# Reading an antibody interface with a GyrI-like protein

Target, a GyrI-like small molecule binding domain-containing protein from Bacillales: MNINIKVYLHSKGTNFLQSGSFPVVNSEFKKDPNWTAAIAAYEWIQQIKINFAASEDFRIDLVVYNDDNDITELVRLIKPSS

Starting antibody Fv: VH: EVQLVQSGPELKKPGASVKVSCKASGYTSKRYPLNWVRQAPGQGLEWMGWIITGIGSTTYADDFKGRFVFSLDTSVSTAYLQISSLKAEDTAVYYCERLGRSDNWGQGTLVTVSS VL: DIQVTQSPSSLSASVGDRVTITCITSTDVDIFMNWYQQKPGKVPKLLISGADNLQPGVPSRFSGSGSGTDFTLTISSLQPEDVATYYCLQDYSDLFTFGQGTKVEIK

This is the structural model for those sequences.
């Protein structure tokens, strides 16, 4: 199944939005929808950072999936793999 | 039940300022994008920008950078649109609108700028 | 900025007719196109989000389709209460864009 993710971000003195549609594993989403969406959003944000050449002022302001499910705090808790 | 209730109509002279309010009631989410939308008389809808409630982060469409300022007072669940140095072409209905599955438009605020 | 071209600008149709309204974007917006209805003297109302997601309480004669740059709102059987101006809105990126609107009237 697919979920729709919007990320409201800040970098280089600018606030901006990116939107995308992402496949998720049905069984994982049914078990823990917010966590499954947060993992997808986190991985996408790492790609956005690379594509944007993100700066020291990079900030995640809001992350939502399927219009109104706020997962911002979950995404902020995910730590990079060593 | 979520409602966005806007302040009443305004009649202003060119060069003045106006502050339109948009109060949210019945809404429990702390953080959501709130759009401001302009509709001049007999014209279409024009997106002005968004503000993220709870945080205050803003983005403005190019035509609305400068004289137009979005702000928040979270203690009363109210967003504001301030327009300075009013011009006749600012005459319009101004809407606040919450994005999401909940259909949520304020009732609109008519601002009339006339000498 | 992403340009949105909505067509037609107006149309007149009979009750029961199929009505089609099109929005075309200058760049790919994925599925991030929304459709609004504004009846005369009323505030706009969201009909469809994410190209094809019908909002609660919206009659099933309304449907949306498309992805990328080409999007369609369809009214399968026009009713008298559907007299309104219809707008699309792309919300793919930070600078959202409304279409110019389509005024729908009954003959």
């Amino acid at each position: 199944m697919n979920i729709n993710i919007k990320v409201y971000l800040h970098s280089k003195g600018t606030n901006f939005l990116q939107s995308g549609s992402f496949p998720v594993v049905n069984s994982e989403f049914k078990k823990d929808p917010n966590w499954t969406a947060a993992i997808a959003a986190y991985e996408w944000i790492q790609q956005i950072k690379i594509n944007f050449a993100a700066s020291e002022d990079f900030r995640i302001d809001l992350v939502v999936y399927n219009d109104d499910n706020d997962i911002t705090e979950l995404v902020r808790l995910i730590k990079p793999s060593s | 039940e979520v409602q966005l209730v806007q302040s009443g109509p305004e009649l202003k002279k060119p060069g003045a300022s106006v502050k339109v309010s948009c109060k949210a009631s019945g809404y429990t989410s702390k953080r959501y994008p709130l759009n401001w939308v302009r509709q001049a008389p007999g014209q279409g809808l024009e997106w002005m920008g968004w503000i993220i409630t709870g945080i205050g982060s803003t983005t403005y469409a190019d035509d609305f950078k400068g004289r137009f300022v979005f702000s928040l007072d979270t203690s009363v669940s109210t967003a504001y649109l301030q327009i300075s140095s009013l011009k006749a072409e600012d005459t319009a209905v101004y809407y606040c609108e919450r994005l999401g599955r909940s259909d949520n438009w304020g009732q609109g605020t008519l601002v009339t700028v006339s000498s | 900025d992403i340009q949105v071209t909505q067509s037609p600008s107006s149309l007149s149709a009979s009750v029961g007719d199929r009505v089609t309204i099109t929005c075309i974007t200058s760049t790919d917006v994925d599925i991030f196109m929304n459709w609004y209805q504004q009846k005369p003297g009323k505030v706009p109302k969201l009909l469809i989000s994410g190209a094809d997601n019908l909002q609660p309480g919206v009659p099933s004669r309304f449907s949306g389709s498309g992805s990328g740059t080409d999007f369609t709102l369809t009214i399968s059987s026009l009713q008298p209460e559907d007299v309104a101006t219809y707008y699309c809105l792309q919300d793919y990126s930070d600078l959202f864009t409304f279409g110019q609107g389509t005024k729908v009237e009954i003959k």

The site spans a strand surface carrying K6, Y8, L17, S19, R59 and D61, an acidic loop around D67, and a helix bearing E73. Binder residues are marked VH or VL and numbered sequentially along each chain; unmarked residues are the target's. All structures and binding effects here are computed, not measured. The parent sequence is the best design so far.

## Mutant 1

Problem: VH S57 hydrogen-bonds to R59 and D61; VL N53 grazes N4. Is VH S57T + VL N53Y predicted to weaken the interaction?

Solution: No, it is essentially unaffected. The threonine only brushes its neighbours and the tyrosine makes no lasting contact, suggesting the serine's bonds are dispensable.

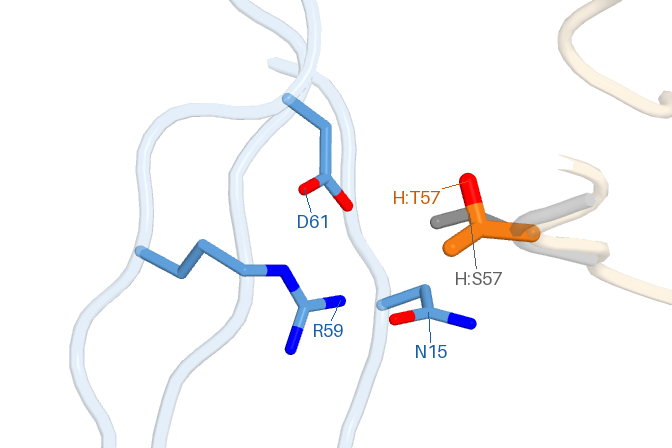
VH S57T near N15, R59 and D61, with the old side chain gray, the new orange and target residues blue. Dashes in these pictures mark polar contacts in a single prediction; the description keeps to bonds found in a majority of the models.

## Mutant 2

Problem: VH W50 packs against Y8; VL D30 skims G20 and S21. Is VH W50F + VL D30S enhancing, neutral or detrimental for predicted affinity?

Solution: Neutral. Phenylalanine still meets Y8, so a smaller aromatic ring seems sufficient. The serine remains peripheral.

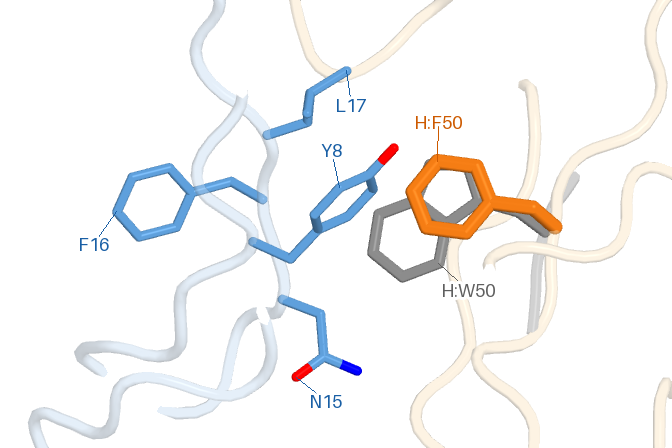
VH W50F with Y8, F16 and L17.

## Mutant 3

Problem: VL F32 lies against N4, K6, S19 and G20; VL S93 grazes L17. How does VL F32L + VL S93G compare with the parent sequence on predicted binding?

Solution: Far behind. Leucine retains N4 and S19 but misses K6 and G20. It may cover the strands less well than a flat ring, though the glycine could also loosen its loop.

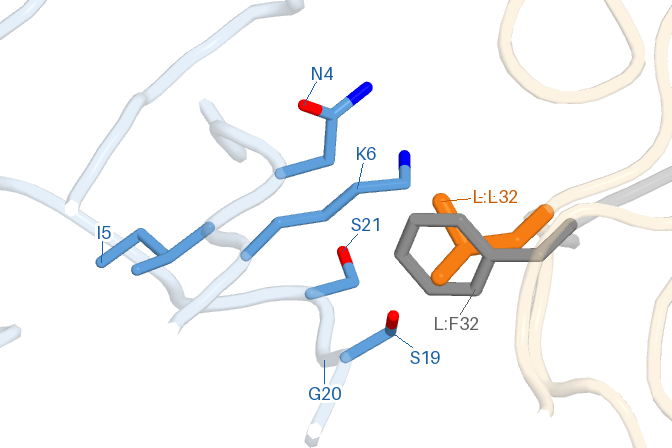
VL F32L with N4, K6, S19 and G20.

## Mutant 4

Problem: VH S57 bonds to R59 and D61, while VL D30 and VL S93 make only glancing contacts. What does VH S57D + VL D30L + VL S93T do to predicted affinity?

Solution: It reduces it sharply. The aspartate forms a salt bridge with R59 but sits near D61, where repulsion may outweigh the gain. Both VL replacements remain marginal contacts.

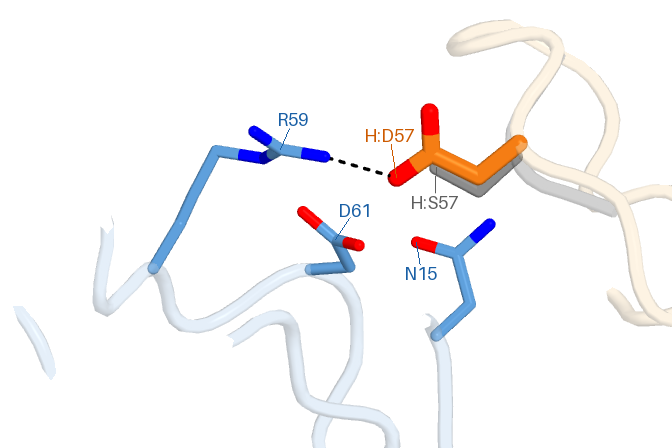
VH S57D with N15, R59 and D61.

## Mutant 5

Problem: VH I55 packs against D61, which VH S57 hydrogen-bonds along with R59. Does VH I55V + VH S57G weaken the modelled interaction?

Solution: No, it hardly changes. Valine keeps the packing, and glycine gives up the serine's bonds at no evident cost.

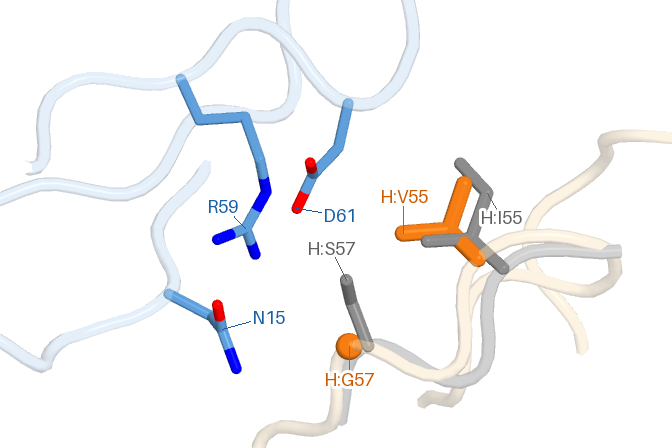
VH I55V + VH S57G with N15, R59 and D61.

## Mutant 6

Problem: VH G100 grazes D67, VH R101 salt-bridges it, and VL D30 skims G20 and S21. How would you classify the predicted effect of VH G100R + VH R101Y + VL D30Y?

Solution: Strongly detrimental. Both new VH residues pack against D67, but neither forms a salt bridge, and VL S49 loses its bond there. The VL tyrosine finds no steady partner. Lost polar pairing with D67 is a plausible cause.

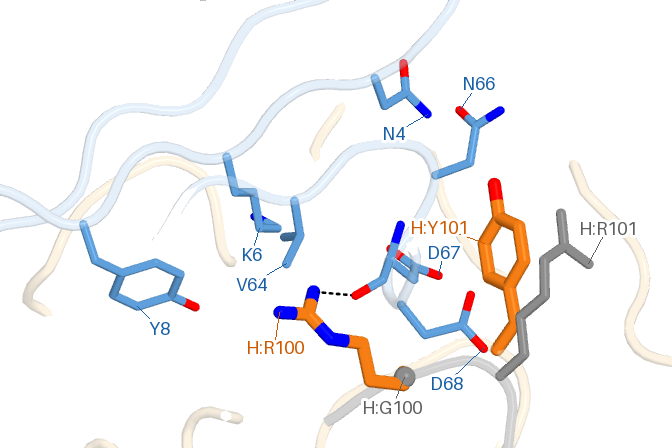
VH G100R + VH R101Y with N66, D67 and D68.

## Mutant 7

Problem: VH S57 bonds to R59 and D61; VL D30 sits at the rim. Where does VH S57R + VL D30E stand against the parent sequence in predicted binding?

Solution: Behind it. Arginine pairs with D61 but approaches the positive R59, and VL S49 loses D67. The glutamate stays peripheral. Either charge at VH 57 apparently meets a repelling neighbour.

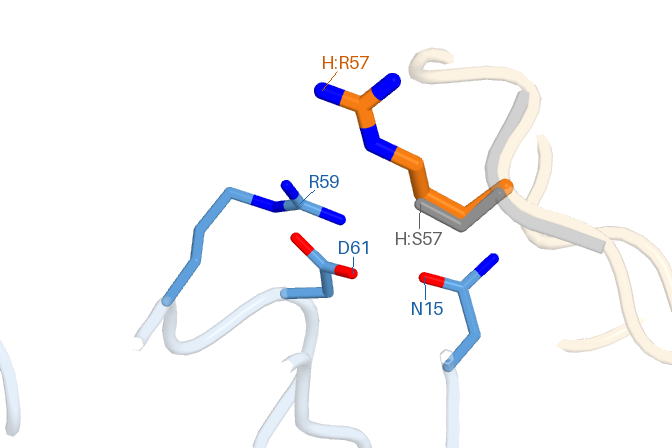
VH S57R with R59 and D61.

## Mutant 8

Problem: VH I55 rests on D61; VL I31 brushes N4 and S21. What happens to predicted affinity with VH I55T + VL I31N?

Solution: It rises, and this becomes the parent sequence. Threonine keeps the D61 packing and asparagine hydrogen-bonds to N4, although some backbone bonds to S19 disappear. Polar side chains probably suit these polar partners better than isoleucine.

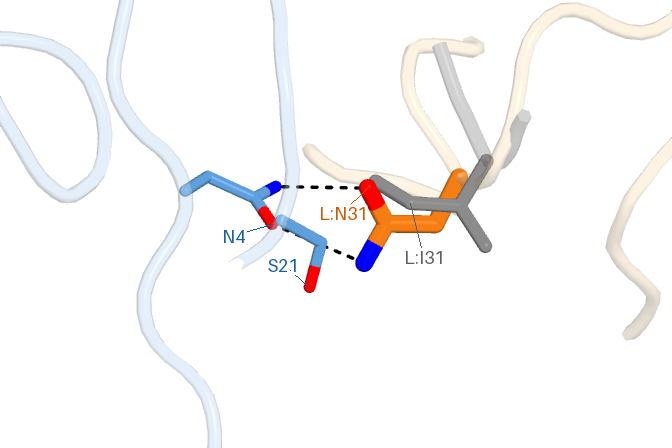
VL I31N with N4 and S21.

## Mutant 9

Problem: VH L99 grazes K6; VL Y92 packs on S19 and bonds to it through its own backbone. Is VH L99I + VL Y92H expected to weaken the interaction?

Solution: Yes. Histidine keeps the backbone bond but loses the packing, which may explain the drop. Isoleucine only brushes D67.

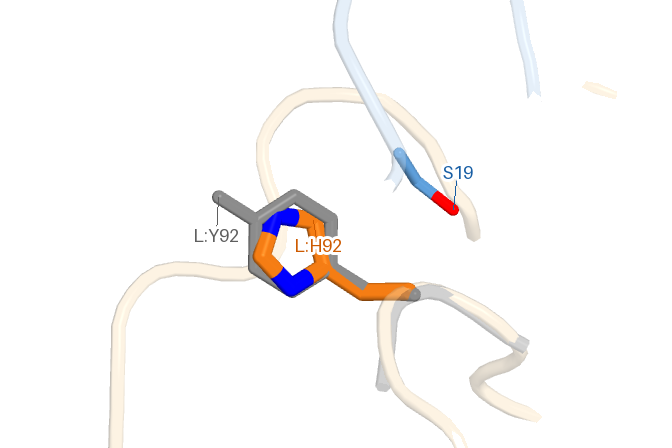
VL Y92H with S19.

## Mutant 10

Problem: VH S57 bonds to R59 and D61; VH G100 skims D67 and D68. Is the predicted effect of VH S57G + VH G100Y enhancing, neutral or detrimental?

Solution: Neutral. Tyrosine bonds to K6 and packs against D67, while VL D91 loses its K6 packing and glycine only brushes N15. Gains and losses may cancel.

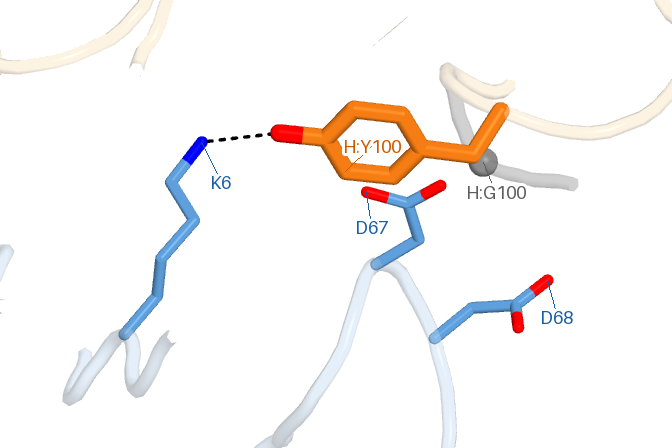
VH G100Y with K6, D67 and D68.

## Mutant 11

Problem: VH R101 now only grazes D67 and D68; VL Y92 packs on S19. How does VH R101H + VL Y92T stack up on predicted binding?

Solution: Behind the parent sequence. Histidine gains hydrogen bonds to D68 and the N66 backbone, but threonine holds S19 by backbone bonding alone. Lost tyrosine packing or lost positive charge could be responsible.

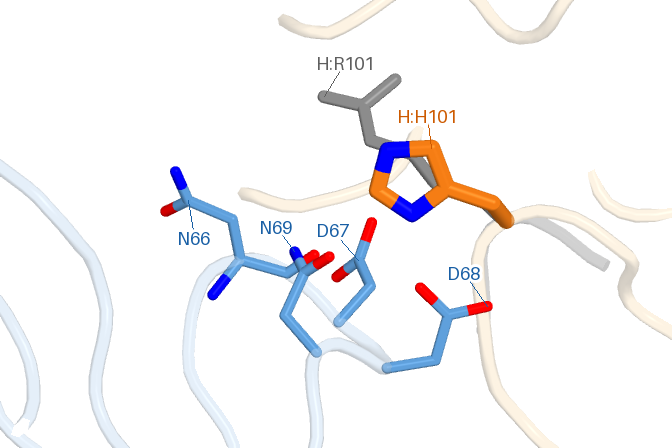
VH R101H with N66, D67 and D68.

## Mutant 12

Problem: VH P33 packs against Y8 and L62, the VH T58 backbone bonds to N15, and VL D30 now bonds to the S21 backbone. What does VH P33F + VH T58Q + VL D30Q do to predicted affinity?

Solution: It reduces it. Phenylalanine leaves Y8, reaching K6 and L17 alongside L62. The VL glutamine keeps S21, but VH 58 loses N15, and VH T55 and VH S57 lose D61. The bulky ring may displace that neighbouring loop.

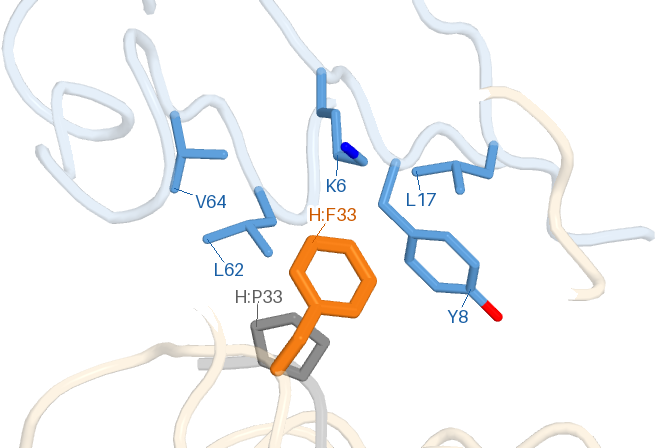
VH P33F with K6, Y8, L17 and L62.

## Mutant 13

Problem: VH I52 packs against Y8 and L62, VL F32 covers N4, K6, S19 and G20, and VL F96 meets L17. Does VH I52E + VL F32I + VL F96Y weaken predicted binding?

Solution: Yes, greatly. The mutant cannot be placed reliably on the target, so its contacts are unknown. Putting a charge against a hydrophobic patch and removing the VL 32 ring are both suspects.

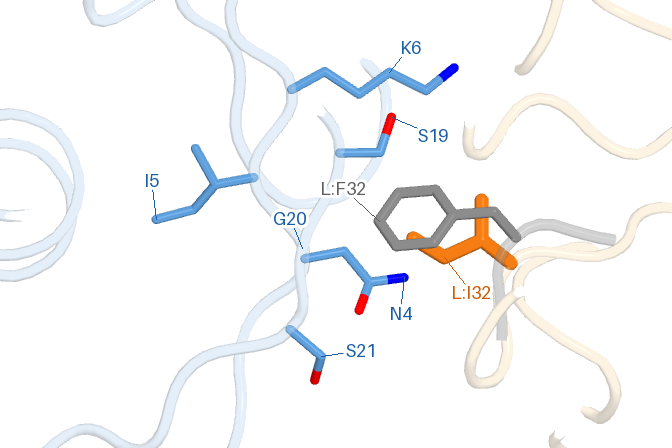
VL F32I, laid onto the earlier design's pose, with N4, K6, S19 and G20.

## Mutant 14

Problem: VH T55 rests on D61; VL N31 bonds to N4. How would you classify VH T55D + VL N31F for predicted affinity?

Solution: Strongly detrimental. Aspartate pairs with R59 but crowds the like-charged D61, and phenylalanine gives up the N4 bond. Both changes probably spoil a polar match.

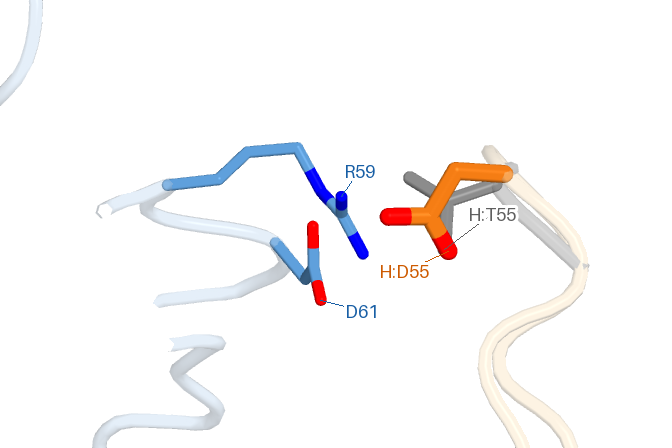
VH T55D with R59 and D61.

## Mutant 15

Problem: VH T55 packs on D61, VH G100 skims D67 and D68, and VL Y92 packs on S19. How does VH T55M + VH G100F + VL Y92N compare in predicted binding?

Solution: It falls behind. Methionine keeps D61 and phenylalanine packs against the acidic loop, but asparagine loses the S19 packing and VH R31 loses a salt bridge to D70. Every mutant lacking VL Y92 has slipped, hinting that its ring matters.

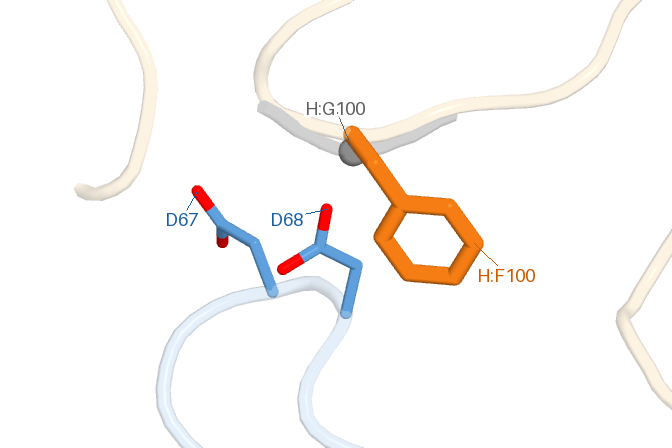
VH G100F with D67 and D68.

## Mutant 16

Problem: VH P33 touches Y8 and L62; the VH T58 backbone bonds to N15. What does VH P33V + VH T58S do to predicted affinity?

Solution: It raises it, and both replacements are carried forward. Valine packs only against Y8, and serine keeps the N15 bond. These contacts do not explain the gain.

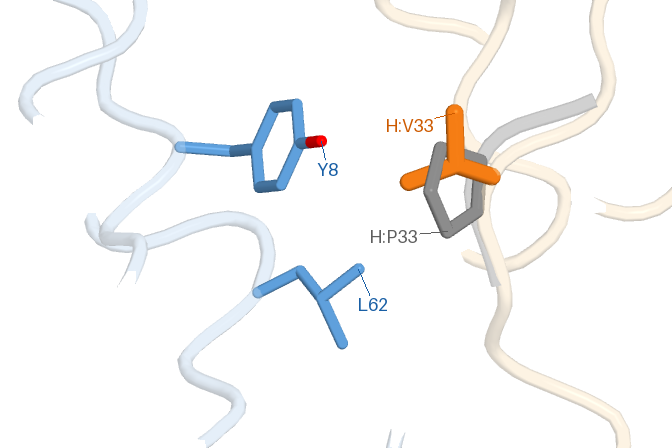
VH P33V with Y8 and L62.

## Mutant 17

Problem: VH S57 bonds to R59 and D61, VL D30 is back to grazing G20 and S21, and VL D94 packs against F16 and L17. Is VH S57A + VL D30N + VL D94T predicted to weaken the interaction?

Solution: No, it tightens, giving a new parent sequence. Alanine packs against D61, threonine keeps F16 and bonds to the L17 backbone, and asparagine stays peripheral. VH T55 gains a bond to D61, and VH R101 salt-bridges D67. Removing a charge beside hydrophobic residues may help, though no replacement is tested alone.

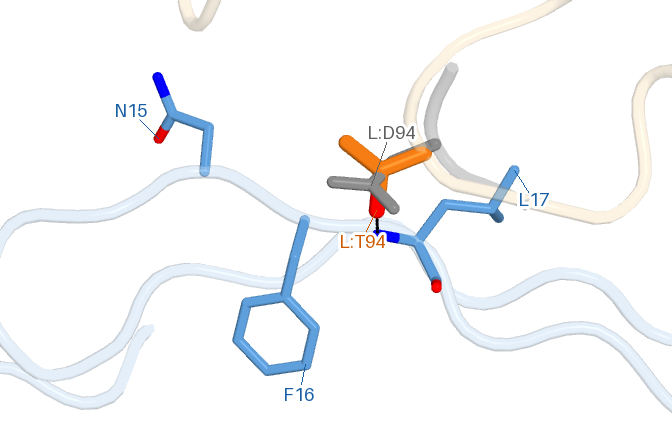
VL D94T with F16 and L17.

## Mutant 18

Problem: VL F32 covers N4, K6, S19 and G20; VL D91 salt-bridges K6. Is VL F32Y + VL D91W enhancing, neutral or detrimental for predicted affinity?

Solution: Strongly detrimental. Tyrosine adds bonds to the I5 and G20 backbones, and tryptophan packs against K6 and D67, but the salt bridge is gone. Extra contacts apparently cannot offset the lost charge pair or added bulk.

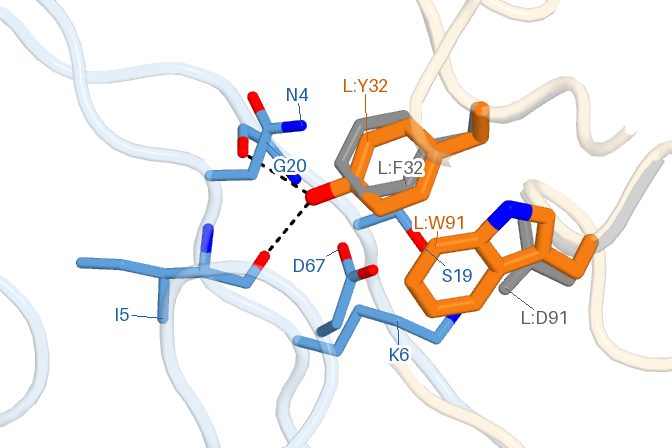
VL F32Y + VL D91W with I5, K6, G20 and D67.

## The resulting design

Mutant 17 is the best overall, with a confidently modelled interface and predicted binding far better than the start. It carries VH P33V + VH I55T + VH S57A + VH T58S and VL D30N + VL I31N + VL D94T.

Final sequence: VH: EVQLVQSGPELKKPGASVKVSCKASGYTSKRYVLNWVRQAPGQGLEWMGWIITGTGASTYADDFKGRFVFSLDTSVSTAYLQISSLKAEDTAVYYCERLGRSDNWGQGTLVTVSS VL: DIQVTQSPSSLSASVGDRVTITCITSTDVNNFMNWYQQKPGKVPKLLISGADNLQPGVPSRFSGSGSGTDFTLTISSLQPEDVATYYCLQDYSTLFTFGQGTKVEIK

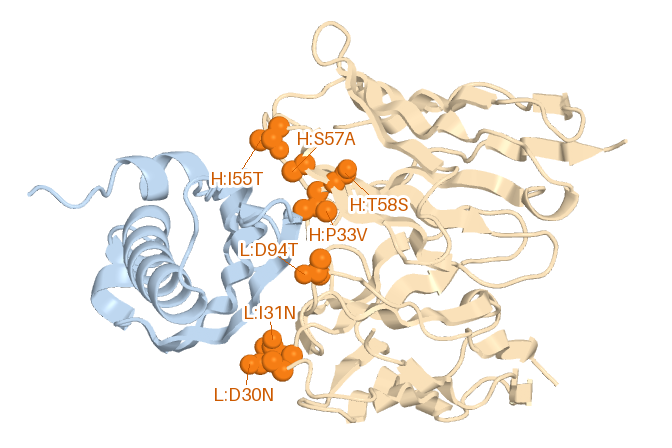
The final complex, target pale blue and binder pale orange, with side chains that differ from the start as orange spheres.

## What this target wants

Because replacements come in groups, single-position preferences are inferences. The predictions favor a hydrophobic centre: compact VH V33, aromatic VH 50 and aliphatic VH I52 around Y8, with VL F96 on L17. They favor retaining VL F32 and VL Y92 over the strands around S19.

They also favor keeping charges with clear partners: VL D91 with K6, VH R101 with D67, and VH R31 with D70 and E73. Elsewhere, small uncharged residues fare best, including VL N31 at N4, VL T94 at the L17 backbone, and VH T55 and VH A57 at D61.

The predictions argue against charge at VH 55 or VH 57, where R59 and D61 lie side by side, and against bulk at VH 33 or VL 91. Aromatics at VH 100 add contacts without an evident gain.